Interviewer: A phenylalanine lies among polar and charged residues on a helical face of YfcL, a protein from Moritella. That face is the target site for a nanobody.

The target sequence is: MSKATYQSKLMEKLDGFVEQGTSDQLFAAEYLHSHVIFATAKCENIGKIYPHDIKFQVVHSLRDALVANELTPRKQELVLSMWDAINNH

The starting nanobody is: ELQLVESGGGLVQAGGSLTVSCAASGRTFRTRYMGWSRQAPGKERELVAGINRLDFTHYADTVKGRFTISRDNAKNTLYLQMNSLKPEDTAMYYCAADVRLSSGVYETYWGQGTQVTVSG

Structure prediction before any mutation:
């Protein structure tokens, strides 16, 4: 699977929650969307082109945000649960 | 129908500061995120900063700590405050918005850009 195809599939899944999700799902989807966008751009800048590179960068970016206490524990659970769901389907 | 107009570019000396603005006009739009990209002659366009609907921000490593993205929803205006400018920051700066169309498809709208030139 190419980098562009992997990113597109993630975005499609996130868009589904924005259109037909609860307000909690909308929050988590919007939060993840920005992390995926910037992780992809970061990978492109250093020539890393495989889906596992993007996945690693998203996980790294999310972990940094969580360590910085950017989210409440409840919102952390929502975000991480959604990431697991969209990444494993 | 959505129009993005950048302004505030100019010539500034190294170590200086500059704020560029992006005014959004036209129909009320539902943006997923807005951001600033830059392109120097002979280089690829680089995503510099972004802000999502929830006001969470992201920055390219090359500008982190020096640039600040912000938004004024009352004025429909996006800002990029650039401090500690370096000659390598010289570029055309473009505003972008990812907008959800009535069809459900997302489309990226771009401004025409504003030139920032850092000398010295």

How should the comparisons be read?

Designer: The structures are computed, and the effects on binding are estimates that no experiment has tested. Each mutant is built on and compared with the working design, the best so far. Numbering runs sequentially along each chain, without an antibody scheme.

Interviewer: G50D changes a CDR2 glycine that has no steady target contact. Is it an improvement over the starting design?

Designer: No, it's predicted to be a large step backward, with no reliable binding pose. There may be too little room here for a side chain.

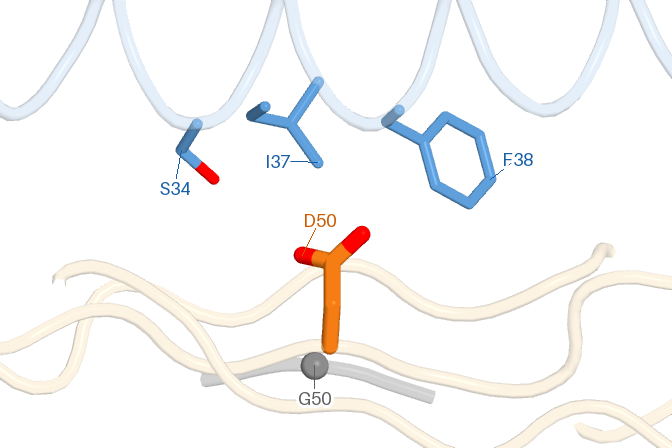
G50D is shown with the old residue in gray, the new in orange, and target Ser34, Ile37 and Phe38 in blue. Dashes in these pictures mark polar contacts in a single prediction; the text counts only contacts that most of the models share.

Interviewer: F56N replaces a CDR2 ring that rests against target Phe27, Tyr31, Glu70 and Leu71. Does it improve binding, or is it a liability?

Designer: It's a predicted liability, and the pose is uncertain. A small amide probably cannot cover this largely hydrophobic patch.

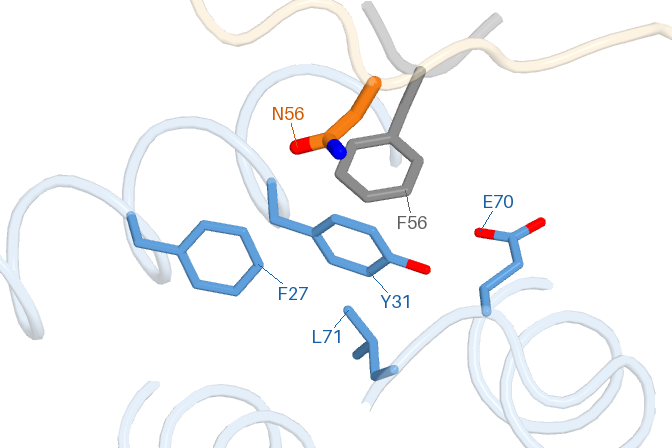
F56N is shown with target Phe27, Tyr31, Glu70 and Leu71.

Interviewer: In CDR2, His58 hydrogen-bonds to target Ser34 and touches His35 and Phe38. Is H58T worse at binding?

Designer: Yes, it's predicted to be worse, and no dependable pose emerges. Threonine may be too short to reach those neighbors.

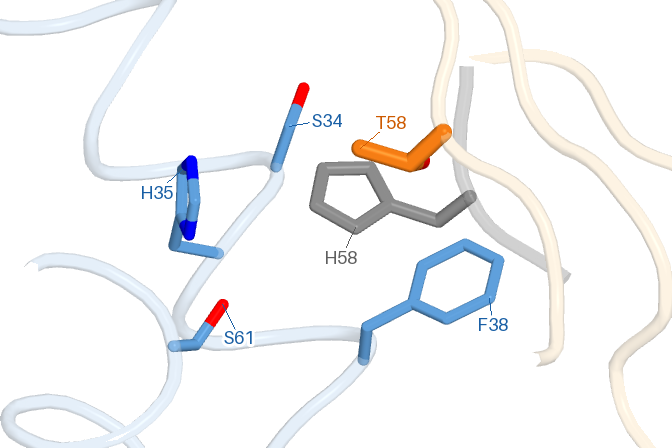
H58T is shown with target Ser34, His35 and Phe38.

Interviewer: R30W changes a CDR1 arginine with no steady contact, while F56W enlarges the ring beside target Phe27 and Tyr31. Is the pair an improvement?

Designer: No, predicted binding is far worse, with no clear pose. Tryptophan might crowd the hydrophobic patch, but neither mutation can be singled out.

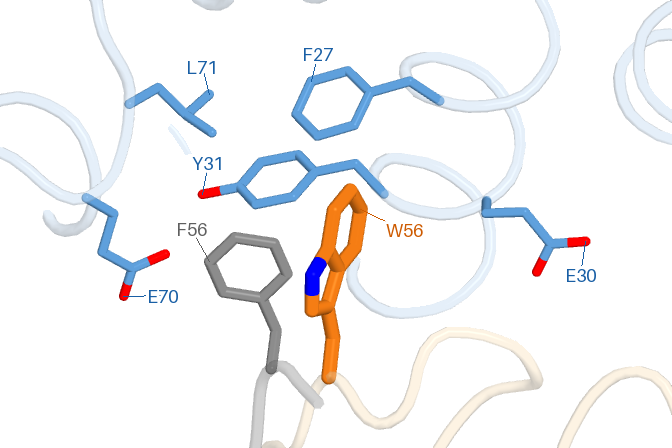
F56W is shown with target Phe27, Tyr31, Glu70 and Leu71.

Interviewer: In CDR1, Arg32 forms a salt bridge with target Asp15, and lies against target His33 with a hydrogen bond. Does R32N help or hurt?

Designer: It's predicted to hurt badly, leaving the pose unresolved. Asparagine may offer too little reach and nonpolar surface for that histidine.

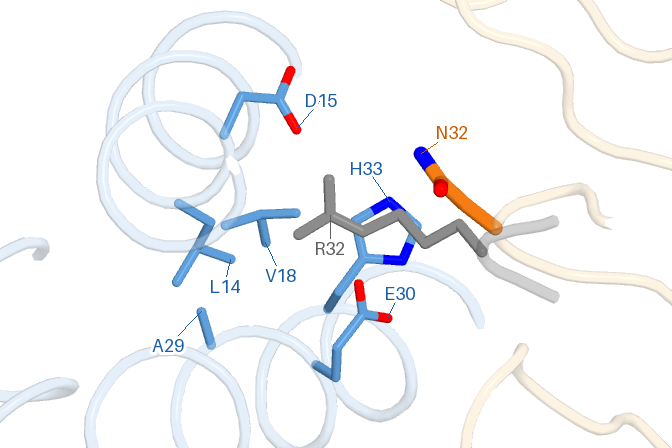
R32N is shown with target Asp15, Glu30 and His33.

Interviewer: R32L puts leucine in place of that same arginine. Is it worse?

Designer: No, the predictions are comparable, so Arg32 stays. Leucine keeps the contact with target His33, while binder Arg100 gains a salt bridge and Tyr106 a hydrogen bond to target Asp15. Packing seems to matter more here than charge, perhaps because neighbors can satisfy the aspartate.

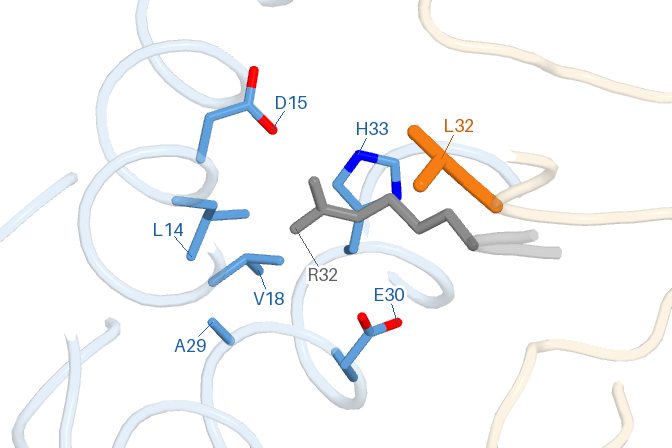
R32L is shown with target Asp15, Glu30 and His33.

Interviewer: F56R swaps the ring against target Phe27, Tyr31, Glu70 and Leu71 for arginine. Is that an improvement?

Designer: No, it's a large predicted setback, without a trustworthy pose. Despite the nearby glutamate, positive charge seems a poor substitute for aromatic packing.

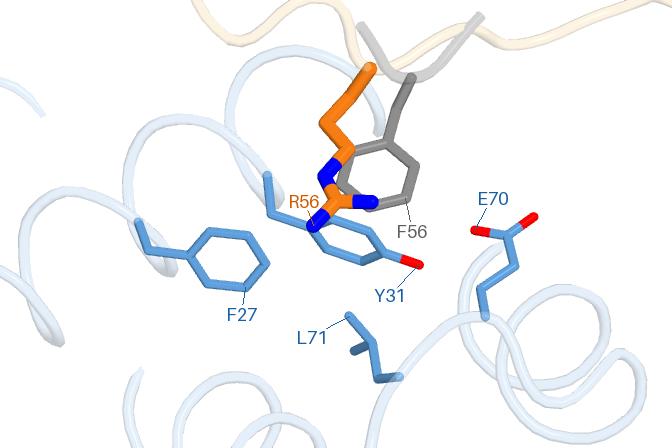
F56R is shown with target Phe27, Tyr31, Glu70 and Leu71.

Interviewer: In CDR3, Ser103 makes no consistent target contact. Does S103H improve binding, or is it a liability?

Designer: It improves predicted binding and joins the working design. Histidine reaches target Glu12, Asp15 and Glu19, hydrogen-bonding to Glu19 and the Glu12 backbone. Binder Arg100 also gains a salt bridge to target Asp15, while binder Arg32 loses its hydrogen bond and His58 switches its own to target His35. The larger polar ring probably helps by spanning the gap to this acidic helix.

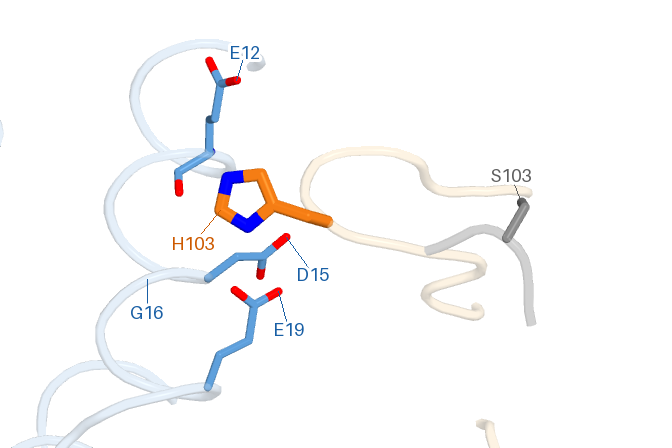
S103H is shown with target Glu12, Asp15 and Glu19, the old binder laid onto the new pose.

Interviewer: Also in CDR3, Arg100 forms salt bridges with target Asp15 and Glu19, and Ser102 grazes that aspartate. Is R100W with S102D worse?

Designer: Yes, far worse in the prediction. Trp100 touches target Val18, Asp102 finds no steady partner, and binder His103 loses target Glu12. Removing a positive charge and adding a negative one probably suits this acidic surface poorly, though their separate effects are unknown.

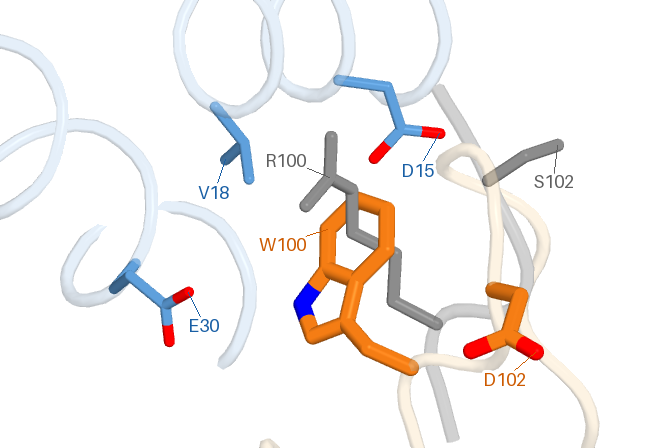
R100W and S102D are shown with target Asp15, Val18 and Glu30, the old binder laid onto the new pose.

Interviewer: R100Q replaces only the arginine bridging target Asp15 and Glu19. Is it an improvement?

Designer: No, it's a predicted step backward. Glutamine hydrogen-bonds to target Asp15, but a neutral amide cannot form salt bridges, which likely explains the decline. Some CDR2 contacts also disappear.

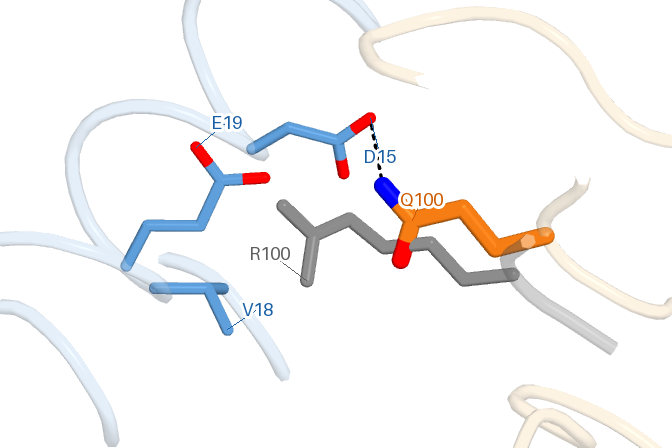
R100Q is shown with target Asp15, Val18 and Glu19.

Interviewer: In CDR3, Tyr106 leans on target Asp15 and His33, hydrogen-bonding to the aspartate. Does Y106Q help or hurt?

Designer: It hurts predicted binding. Glutamine hydrogen-bonds to target His33 but loses the ring's packing, and neighboring CDR3 contacts thin out. The broad tyrosine may help seat the loop.

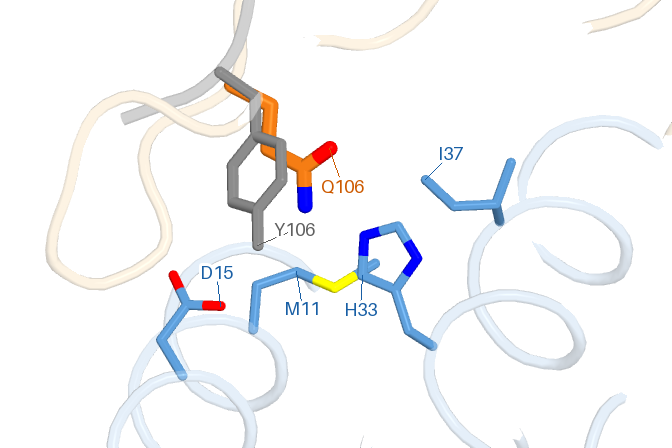
Y106Q is shown with target Met11, Asp15 and His33.

Interviewer: Binder His58 now touches target Ser34, His35 and Phe38, with a hydrogen bond to His35. Is H58L worse?

Designer: Yes, binding is expected to weaken. Leucine touches the same residues without the hydrogen bond, and binder His103 loses packing against target Glu19. This partly polar spot may prefer a polar side chain.

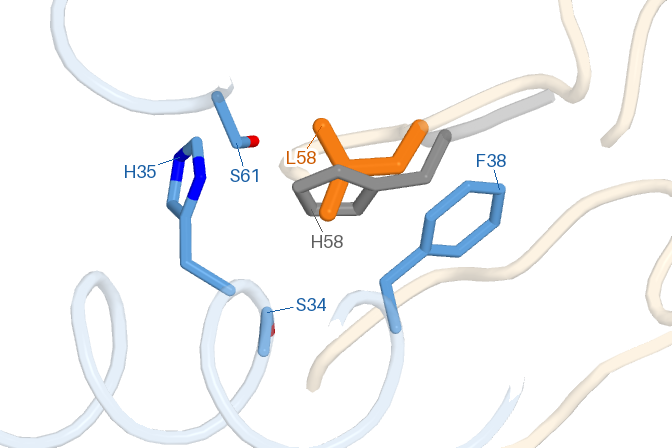
H58L is shown with target Ser34, His35 and Phe38.

Interviewer: R100G removes the side chain paired with target Asp15 and Glu19. Is this mutant an improvement?

Designer: No, it's predicted to be far worse. Glycine makes no steady contact, and binder His103 loses target Glu12 and Asp15, though it gains a backbone hydrogen bond to Glu19. Arginine probably supplies both charge and support for the loop.

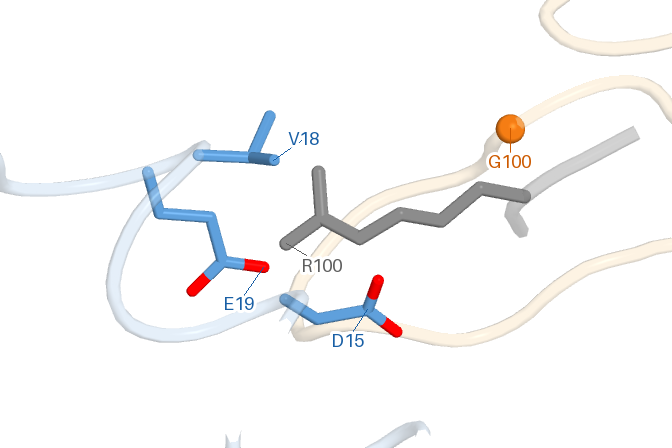
R100G is shown with target Asp15, Val18 and Glu19.

Interviewer: In CDR2, Asn52 touches and hydrogen-bonds to target Ser34. Does N52S improve binding, or is it a liability?

Designer: It improves predicted binding and is carried forward with S103H. Serine only brushes target Ser34, to which binder His58 now hydrogen-bonds. Binder Phe56 trades target Glu70 and Leu71 for Glu30. These exchanges don't clearly explain the gain.

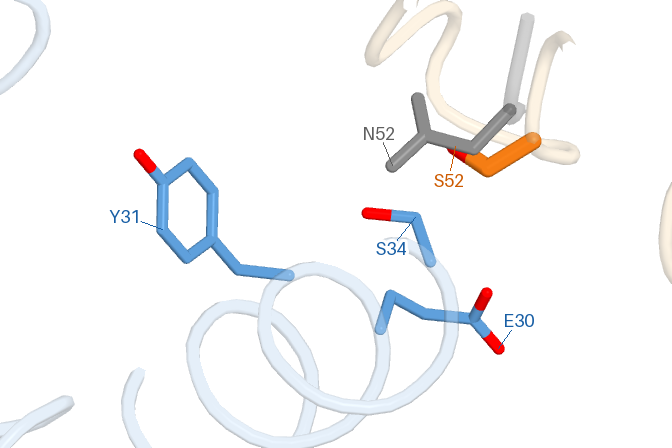
N52S is shown with target Glu30, Tyr31 and Ser34.

Interviewer: In CDR3, the Gly104 backbone hydrogen-bonds to target Asp15. Is G104V worse than the working design?

Designer: Yes, it's predicted to be worse. Valine touches target Glu12, but the backbone bond disappears and binder His103 loses its hold on that glutamate. The loop may need a shape that glycine adopts more easily.

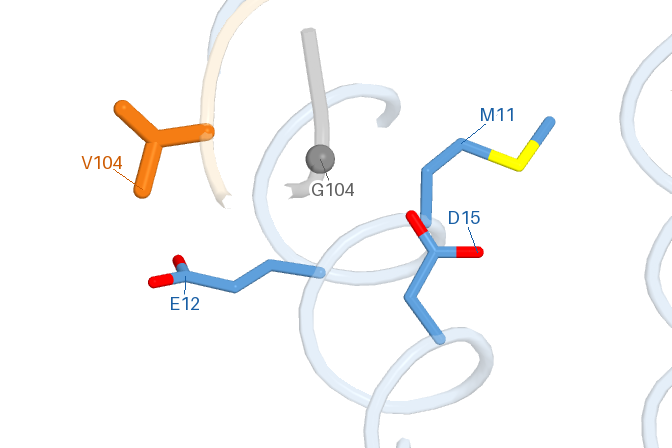
G104V is shown with target Met11, Glu12 and Asp15.

Interviewer: Y33W changes a CDR1 ring against target Ser34 and Ile37, and F56R changes the one against target Phe27, Glu30 and Tyr31. Are they an improvement together?

Designer: No, they're a large predicted step backward. Trp33 meets target Ile37 and Phe38. Arg56 keeps target Tyr31, hydrogen-bonds to His35 and forms a salt bridge with Glu70, but loses Phe27. F56R also fares badly alone, so it may account for the loss; the effect of Y33W is unclear.

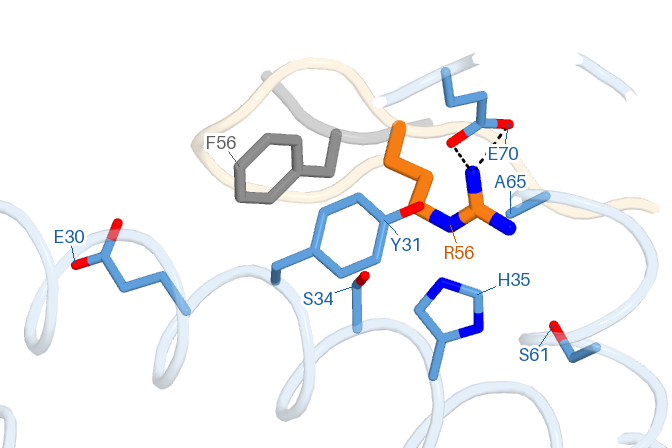
F56R is shown with target Tyr31, His35 and Glu70.

Interviewer: Binder Gly50 now just grazes target Phe38. Does G50W help or hurt?

Designer: It's predicted to hurt severely, with no convincing pose. Aspartate and tryptophan differ greatly in chemistry yet both do badly here, which suggests a lack of space.

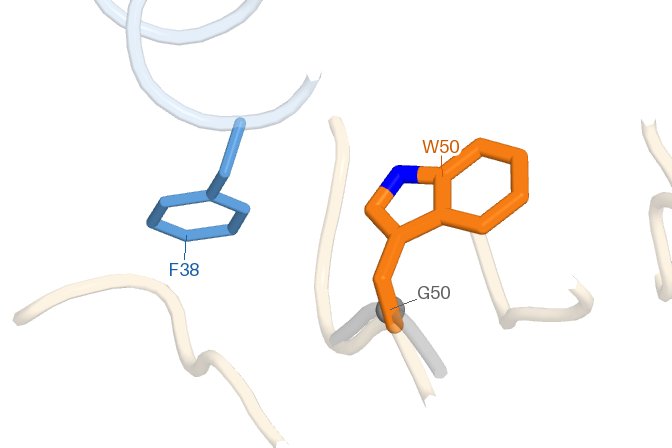
G50W is shown with target Phe38.

Interviewer: Binder Ser52 brushes target Ser34, while His58 hydrogen-bonds to it and touches target His35 and Phe38. Is S52N with H58Q worse?

Designer: No, it's predicted to be better and becomes the working design. Asn52 regains its hydrogen bond to target Ser34, and Gln58 rests against target His35 and Phe38. Binder Phe56 recovers target Glu70 and Leu71, and the backbone of binder Arg45 hydrogen-bonds to target Asn45. With Asn52 restored, only H58Q separates this from the S103H mutant, which points to glutamine as the benefit. It makes no hydrogen bond to the target itself, so its flexible, polar fit may be what counts.

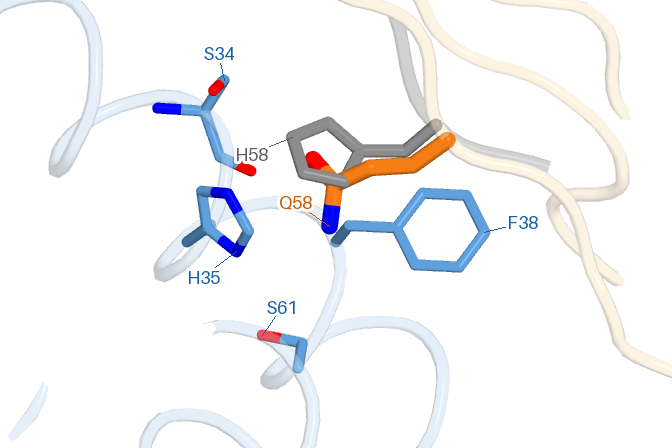
H58Q is shown with target Ser34, His35 and Phe38.

Interviewer: Which design ranks highest overall?

Designer: That one, which differs from the start by H58Q and S103H and is predicted to bind far better, with a confidently modelled interface.

Its sequence is: ELQLVESGGGLVQAGGSLTVSCAASGRTFRTRYMGWSRQAPGKERELVAGINRLDFTQYADTVKGRFTISRDNAKNTLYLQMNSLKPEDTAMYYCAADVRLSHGVYETYWGQGTQVTVSG

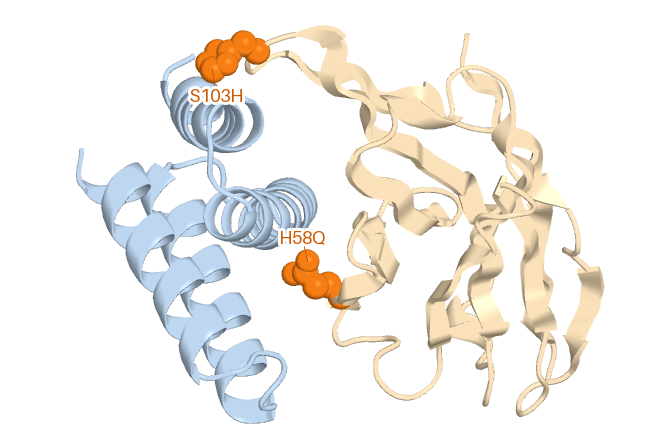
The final complex shows the target in pale blue, the binder in pale orange, and side chains that differ from the start as orange spheres.

Interviewer: What does this target want from a binder?

Designer: At the target's acidic Glu12, Asp15 and Glu19, the predictions favor positive charge and hydrogen bonding from binder Arg100 and His103, supported by flexible Gly104 and aromatic Tyr106. Binder position 32 seems to need packing against target His33, which arginine or leucine supplies.

The target's Phe27, Tyr31 and Leu71 favor phenylalanine at binder position 56. Its His35 and Phe38 favor a polar side chain with some reach at 58, with glutamine doing best, alongside Asn52. The binder's framework also contributes, with Leu47 against target Phe38 and Asp61 paired with target Lys42, though no mutant probes either.

The predictions argue against adding a side chain at binder Gly50 or Gly104, removing the charge at 100 or the ring at 56 or 106, and putting a short polar residue at 32 or 58.